A binder that meets a protein along a β-strand has two chemical problems to solve. Backbone groups that give up water need new hydrogen-bond partners, and the side chains must suit a mixture of greasy and charged neighbours. Here the target was a DUF1327 domain-containing protein from Morganellaceae, and the binder was an 86-residue minibinder. Binding was never measured; every structure and outcome below was computed.

Target sequence: MELKLGTVIINPEDEQISISVDVYKGDEYSVDFVLANIVYQTNLNSSKPLAEYFDEAKDHARKTIKLLNQ

Starting binder: QITTDLTLNVKAKNGKIIIIDVKIIQKPLDDGDLNISSLTITFSEDPEDPDEQKLIMKKILSKFPKKVKEKIKKILKSLFFVKKKQ

Backbone model:
Amino acid sequence: MELKLGTVIINPEDEQISISVDVYKGDEYSVDFVLANIVYQTNLNSSKPLAEYFDEAKDHARKTIKLLNQ
Amino acid sequence: QITTDLTLNVKAKNGKIIIIDVKIIQKPLDDGDLNISSLTITFSEDPEDPDEQKLIMKKILSKFPKKVKEKIKKILKSLFFVKKKQ
Repeated sequence: MELKLGTVIINPEDEQISISVDVYKGDEYSVDFVLANIVYQTNLNSSKPLAEYFDEAKDHARKTIKLLNQ
Repeated sequence: QITTDLTLNVKAKNGKIIIIDVKIIQKPLDDGDLNISSLTITFSEDPEDPDEQKLIMKKILSKFPKKVKEKIKKILKSLFFVKKKQ
């Protein structure tokens, strides 16, 4: 299972950032093997770097998949 | 509202081309000034390298007039420049 970032949406007026994560079967990244697209939305913090949002979004995707498999 | 769409190409360190789609939506404020209501960025590859992140920001900023550029810089500066104390 591999995770890839898709789209980052920043809404400064609402102080929100949304990050989509595509979940792939195995190590293939073609659209034909996308199992899920999982969106992580959190508060926009002007001091927080993008790398931290990416880590949080991937962690959120992993936790979401684990919950759905229960 | 004003919609601006950009497509940028950035060559990654691994030699691959990162395709970046940027959409900016600006809405007028009550005083007639424009504010950025939405900034959407789509990546064909994850830009985890700080040098790649800086190049992306530079290319995005170069497409806008100074007034809009300063607003985008405030939004993007902390997002693309990872200056964590090691």

At the start, the binder's third strand paired with the target's strand at G6, V8 and I10. The following loop reached target K4, L5, F54 and K58, and the second helix lay against target P12 and L50. All swaps were made in the binder.

## Trial 1: positions 37 and 80

S37→Q replaced a strand serine that rested on target E13, and F80→L replaced a loop ring that touched target L50. With both swaps, the modelled complex seemed more tightly bound, and this became the working design. Q37 only brushed the target and L80 had no steady contact, but binder K27 gained a salt bridge to target E13 and binder D46 settled against target K4. Any benefit may therefore have been indirect.

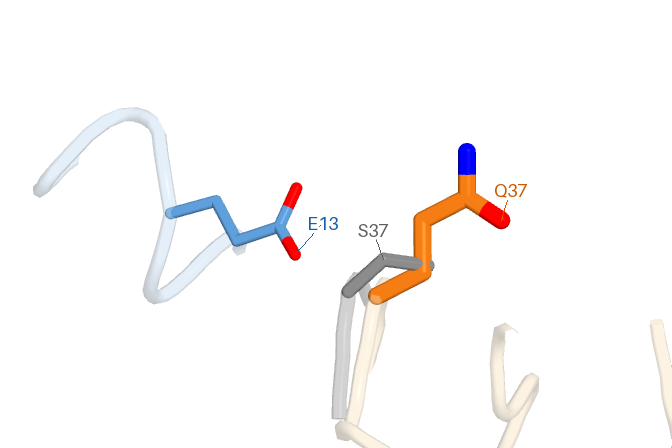
S37→Q beside target E13, with the old side chain gray, the new one orange and the target's residues blue. Dashes in these pictures mark polar contacts in a single prediction; the text goes by what most predictions agree on, which may be fewer bonds.

## Trial 2: positions 36 and 39

I36→T changed a residue that grazed target P12 and E13. L39→E changed one that paired with target I10 through its backbone and also packed against it. By the model's reckoning, the variant was a far weaker binder than the working design. It could not be placed reliably on the target. A carboxylate beside isoleucine would be poorly solvated, a plausible cause, although T36 may have contributed.

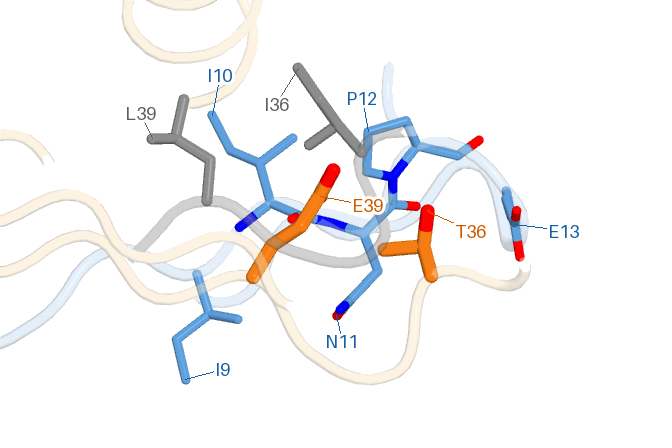
L39→E and I36→T near target I9 to E13, with the variant laid onto the earlier pose.

## Trial 3: positions 38, 40 and 41

S38→T, T40→I and I41→L altered the pairing strand. S38 had skimmed target I10 to P12, T40 had rested on target I9, and I41 had shared backbone hydrogen bonding with target V8. The swaps appeared beneficial to predicted binding and were kept. T38 hydrogen-bonded to target N11, while I40 and L41 retained their predecessors' contacts. The new bond and a greasier partner for I9 may have outweighed the loss of hydrogen bonds from binder T42 and F43 to target T7 and G6.

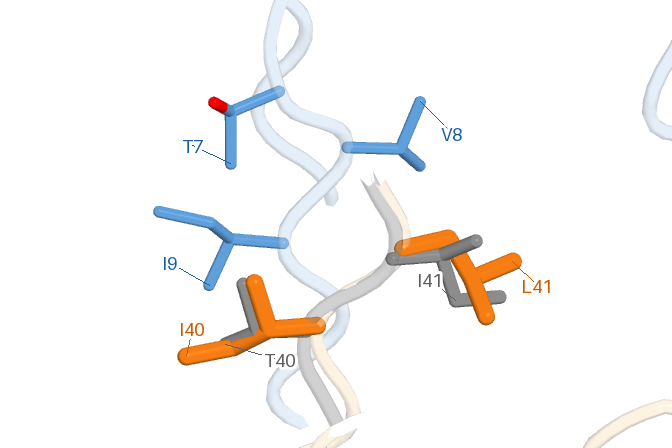
I41→L and T40→I alongside target T7, V8 and I9.

## Trial 4: position 47

P47→L replaced a loop proline that lay against target F54. The variant's computed grip was looser than before, so proline stayed. Leucine hardly reached F54, although binder T42 regained its bond to target T7. Proline restricts the backbone and probably helped shape this loop.

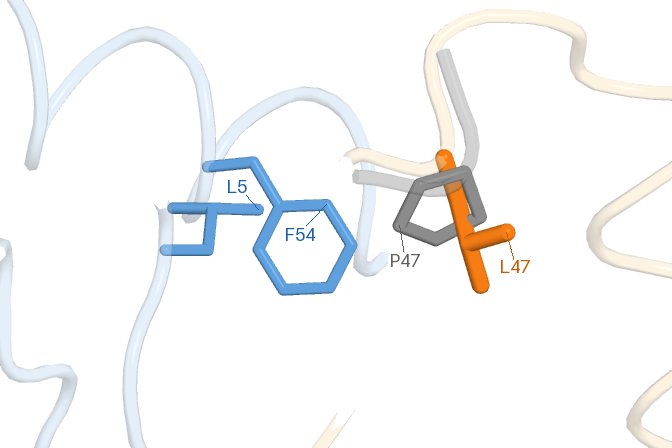
P47→L near target L5 and F54.

## Trial 5: positions 45 and 53

E45→M changed a loop residue with no lasting target contact, and Q53→N shortened a first-helix residue that grazed target A51. With these swaps, the predicted complex seemed about as tightly bound, and the working design stood. Neither new residue engaged the target. Binder D46 lost its hold on target L5 and K58, but gains elsewhere, including a salt bridge from binder K84 to target D55, perhaps compensated.

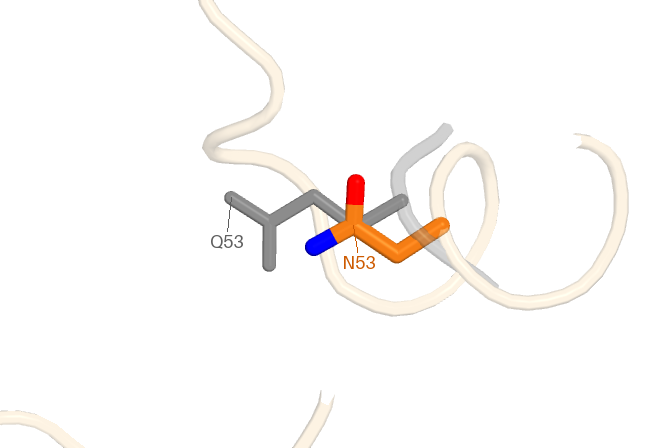
Q53→N, with the old binder laid onto the new pose and no target residue close enough to draw.

## Trial 6: positions 45 and 48

E45→F and E48→R replaced loop glutamates, neither in steady contact with the target. The model judged this variant a weaker binder, and it was dropped. The new side chains found no partners either. Binder D46 lost its hydrogen bond to the backbone of target L5, but other contacts formed, so the contacts gave no clear explanation.

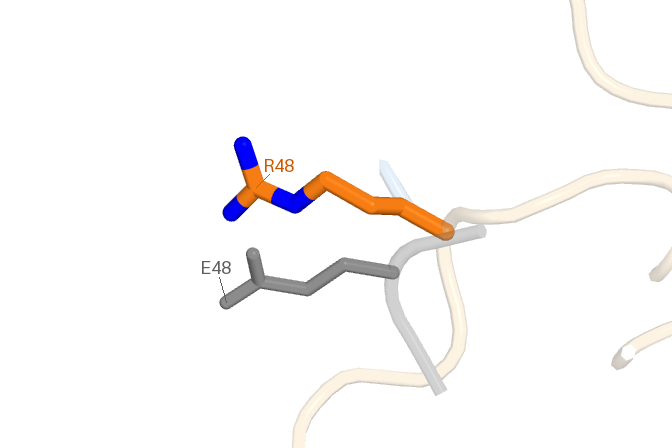
E48→R, with the old binder laid onto the new pose and no target residue within drawing range.

## Trial 7: position 41

L41→H changed the residue whose backbone paired with target V8. The swap appeared severely detrimental to predicted binding and was discarded. No dependable pose emerged. Histidine offers the same backbone groups as leucine or the original isoleucine, so its polar ring was the likely difficulty in this nonpolar setting.

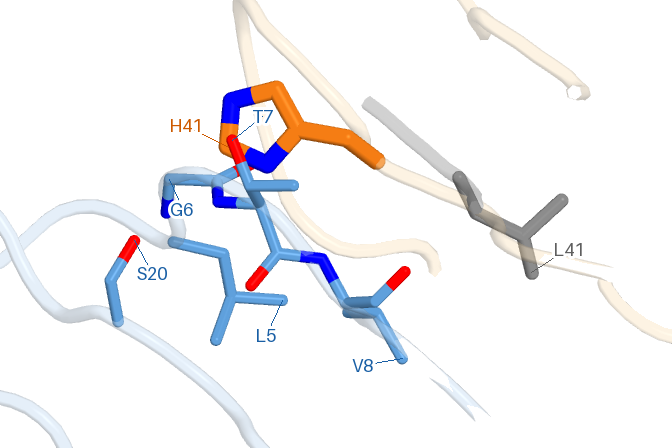
L41→H near target L5 to V8 and S20, with the variant overlaid on the earlier pose.

## Trial 8: positions 41, 48 and 79

L41→H, opposite target V8, was combined with E48→V, which had no regular partner, and L79→S, where leucine had packed on target L50 and Y53. The modelled grip was far looser than before, and none of the swaps was kept. Again the pose was uncertain. H41 alone had sufficed for that, so little could be learned about the other swaps.

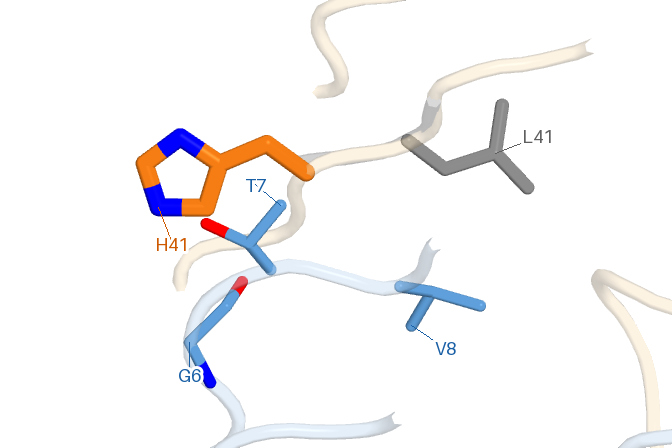
L41→H beside target G6, T7 and V8, with the variant placed in the earlier pose.

## Trial 9: position 46

D46→G removed an aspartate that lay against target K4 and L5, hydrogen-bonded to the L5 backbone and formed a salt bridge with target K58. With glycine, the computed complex seemed more loosely bound, so aspartate remained. G46 scarcely touched L5. Losing the carboxylate, and perhaps making the loop more flexible, probably accounted for the decline.

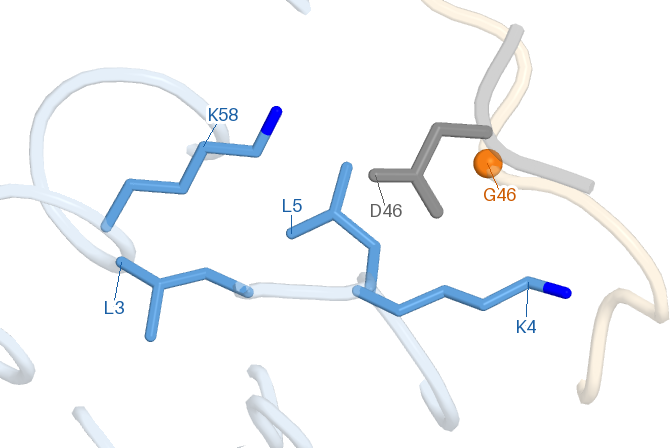
D46→G among target L3, K4, L5 and K58.

## Trial 10: position 53

Q53→Y put an aromatic ring where glutamine had just reached target A51. By the model's reckoning, this was a stronger binder, and it became the working design. Binder Y53 packed against target L50, A51 and F54. Its broad ring evidently covered a hydrophobic helix face that glutamine and asparagine had left largely unused.

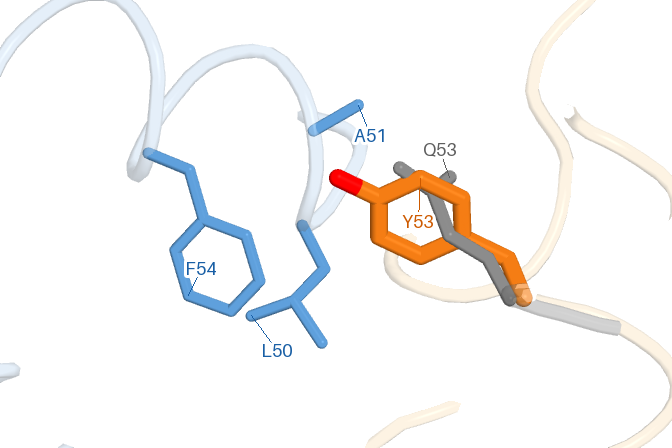
Q53→Y with target L50, A51 and F54.

## Trial 11: positions 46 and 82

D46→E lengthened the acid that engaged target K4, L5 and K58, while V82→H changed a loop residue with no stable contact. The pair appeared detrimental to predicted binding and was set aside. E46 kept the K58 salt bridge but lost the bond to the L5 backbone and approached the like charge of target D55. Binder P47 also left target F54, and H82 merely grazed target A51. Glutamate may have been too long, though its effect was not isolated.

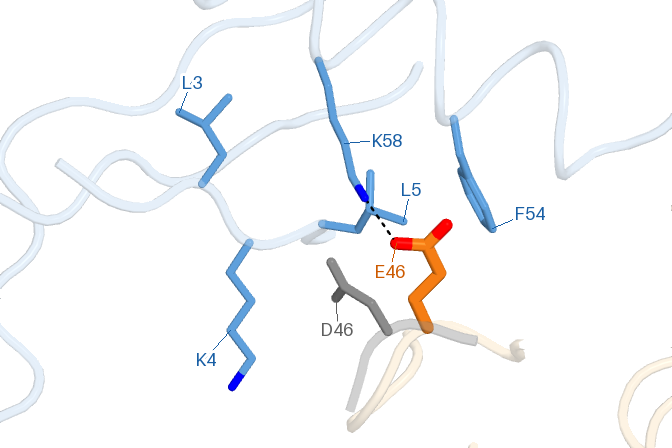
D46→E among target L3, K4, L5, F54 and K58.

## Trial 12: positions 43, 46 and 75

F43→H and I75→M replaced residues resting on target F54 and P12, respectively, and D46→E again lengthened the partner of target K58. The predicted grip was much looser than before, and the working design was unchanged. The model found no convincing placement. Since E46 had allowed a pose previously, suspicion fell on the other swaps, particularly the polar ring beside F54.

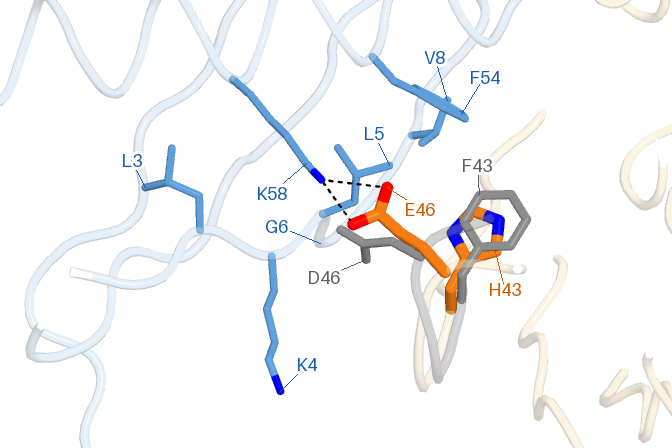
D46→E and F43→H near target L5, V8, F54 and K58, with the variant laid onto the earlier pose.

## Trial 13: positions 3 and 37

T3→I changed a first-strand residue without steady target contact, and Q37→S restored serine where glutamine had brushed target I10 to P12. The modelled complex seemed about as tightly bound, and the swaps were not adopted. Binder I3 found no partner and S37 touched only lightly. The salt bridge from binder K27 to target E13 disappeared, suggesting that neither it nor Q37 was essential.

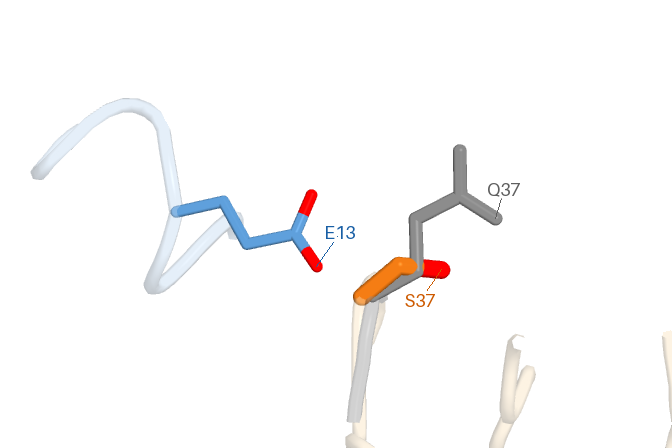
Q37→S beside target E13.

## Trial 14: positions 39, 78 and 79

L39→I changed the partner of target I10. S78→I replaced a serine that skimmed the target's N45 to P49 loop, and L79→F replaced a leucine that packed on target L50 and Y53 and bonded to the L50 backbone. The model rated the variant a stronger binder, and all three swaps were carried forward. I39 kept the backbone pairing, though not the packing. I78 packed on target S46 and L50 and took over the backbone bond, while F79 also lay on L50. Better burial of L50 was a likely reason, despite binder P47 leaving target F54.

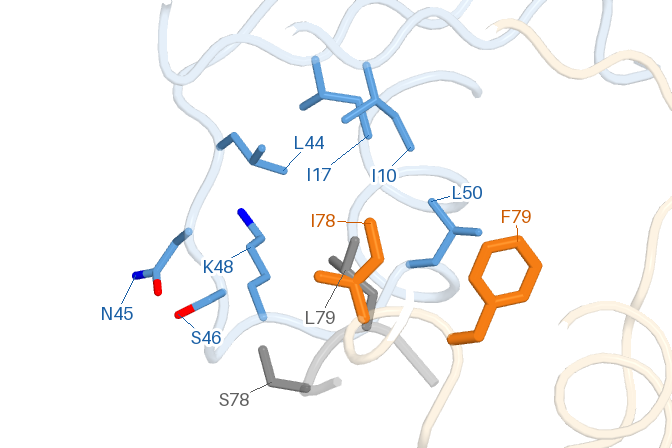
S78→I and L79→F near target I10, I17, L44, S46 and L50.

## Trial 15: positions 35, 38 and 44

N35→R, T38→D and S44→E put charges at residues that had hydrogen-bonded to target E13, N11 and K4, respectively. Together they appeared detrimental to predicted binding and were not retained. R35 formed a salt bridge with E13, and D38 and E44 preserved the earlier bonds. With other strand contacts mostly gained, the decline had no obvious source, although charged groups are costly to strip of water.

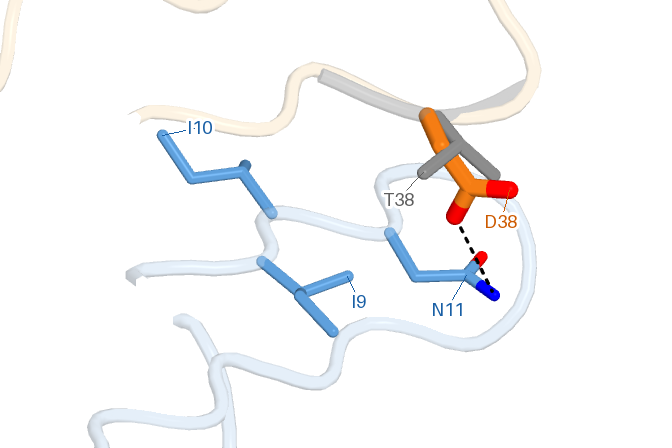
T38→D alongside target I9, I10 and N11.

## Trial 16: positions 36, 44 and 53

I36→Q changed a residue grazing target P12 and E13, S44→D one bonded through its backbone to target K4, and Y53→H the ring covering target L50, A51 and F54. The computed grip was far looser than before, and the variant was rejected. Q36 and D44 made only glancing contact, and the bonds to K4 and from binder N35 to target E13 were lost. H53 touched the same residues as tyrosine, but with a smaller, more polar ring. Weakening at both ends of the strand may have compounded poorer burial.

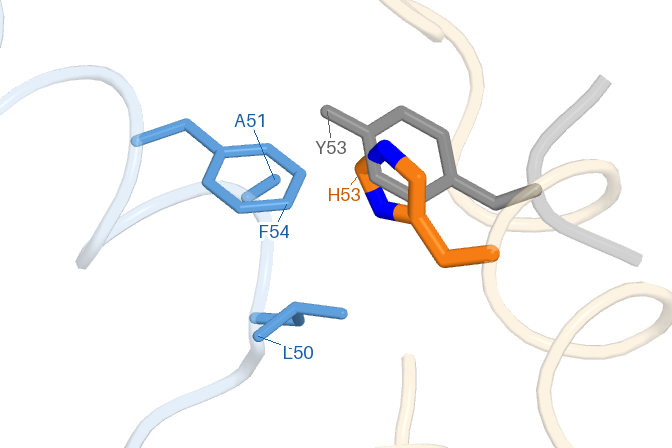
Y53→H against target L50, A51 and F54.

## What the target asks of a binder

The best design came from trial 14 and carried S37→Q, S38→T, L39→I, T40→I, I41→L, Q53→Y, S78→I, L79→F and F80→L. It was predicted to bind far better than the start, with a confidently modelled interface.

Final binder: QITTDLTLNVKAKNGKIIIIDVKIIQKPLDDGDLNIQTIILTFSEDPEDPDEYKLIMKKILSKFPKKVKEKIKKILKIFLFVKKKQ

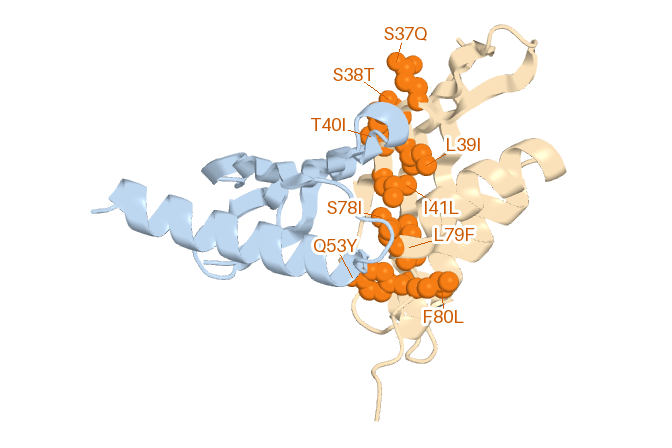
The final complex, with the target pale blue, the binder pale orange and side chains that differ from the start shown as orange spheres.

The predictions favored a binder strand paired with target V8 and I10, with aliphatic side chains at binder positions 39 to 41 and small polar residues at 35, 38 and 44. On the target's helix, they favored hydrophobic cover for L50, A51 and F54, supplied by binder F43, Y53, I78 and F79. In the loop, they favored proline at 47 and aspartate at 46, which reached both target K58 and the L5 backbone.

The clearest thing to avoid was histidine at 41. Polar replacements at 36, 39, 43 and 53, and added charges along the strand, also featured in weaker predictions, but only in combination with other swaps. Changes confined to residues outside the interface brought no predicted gain.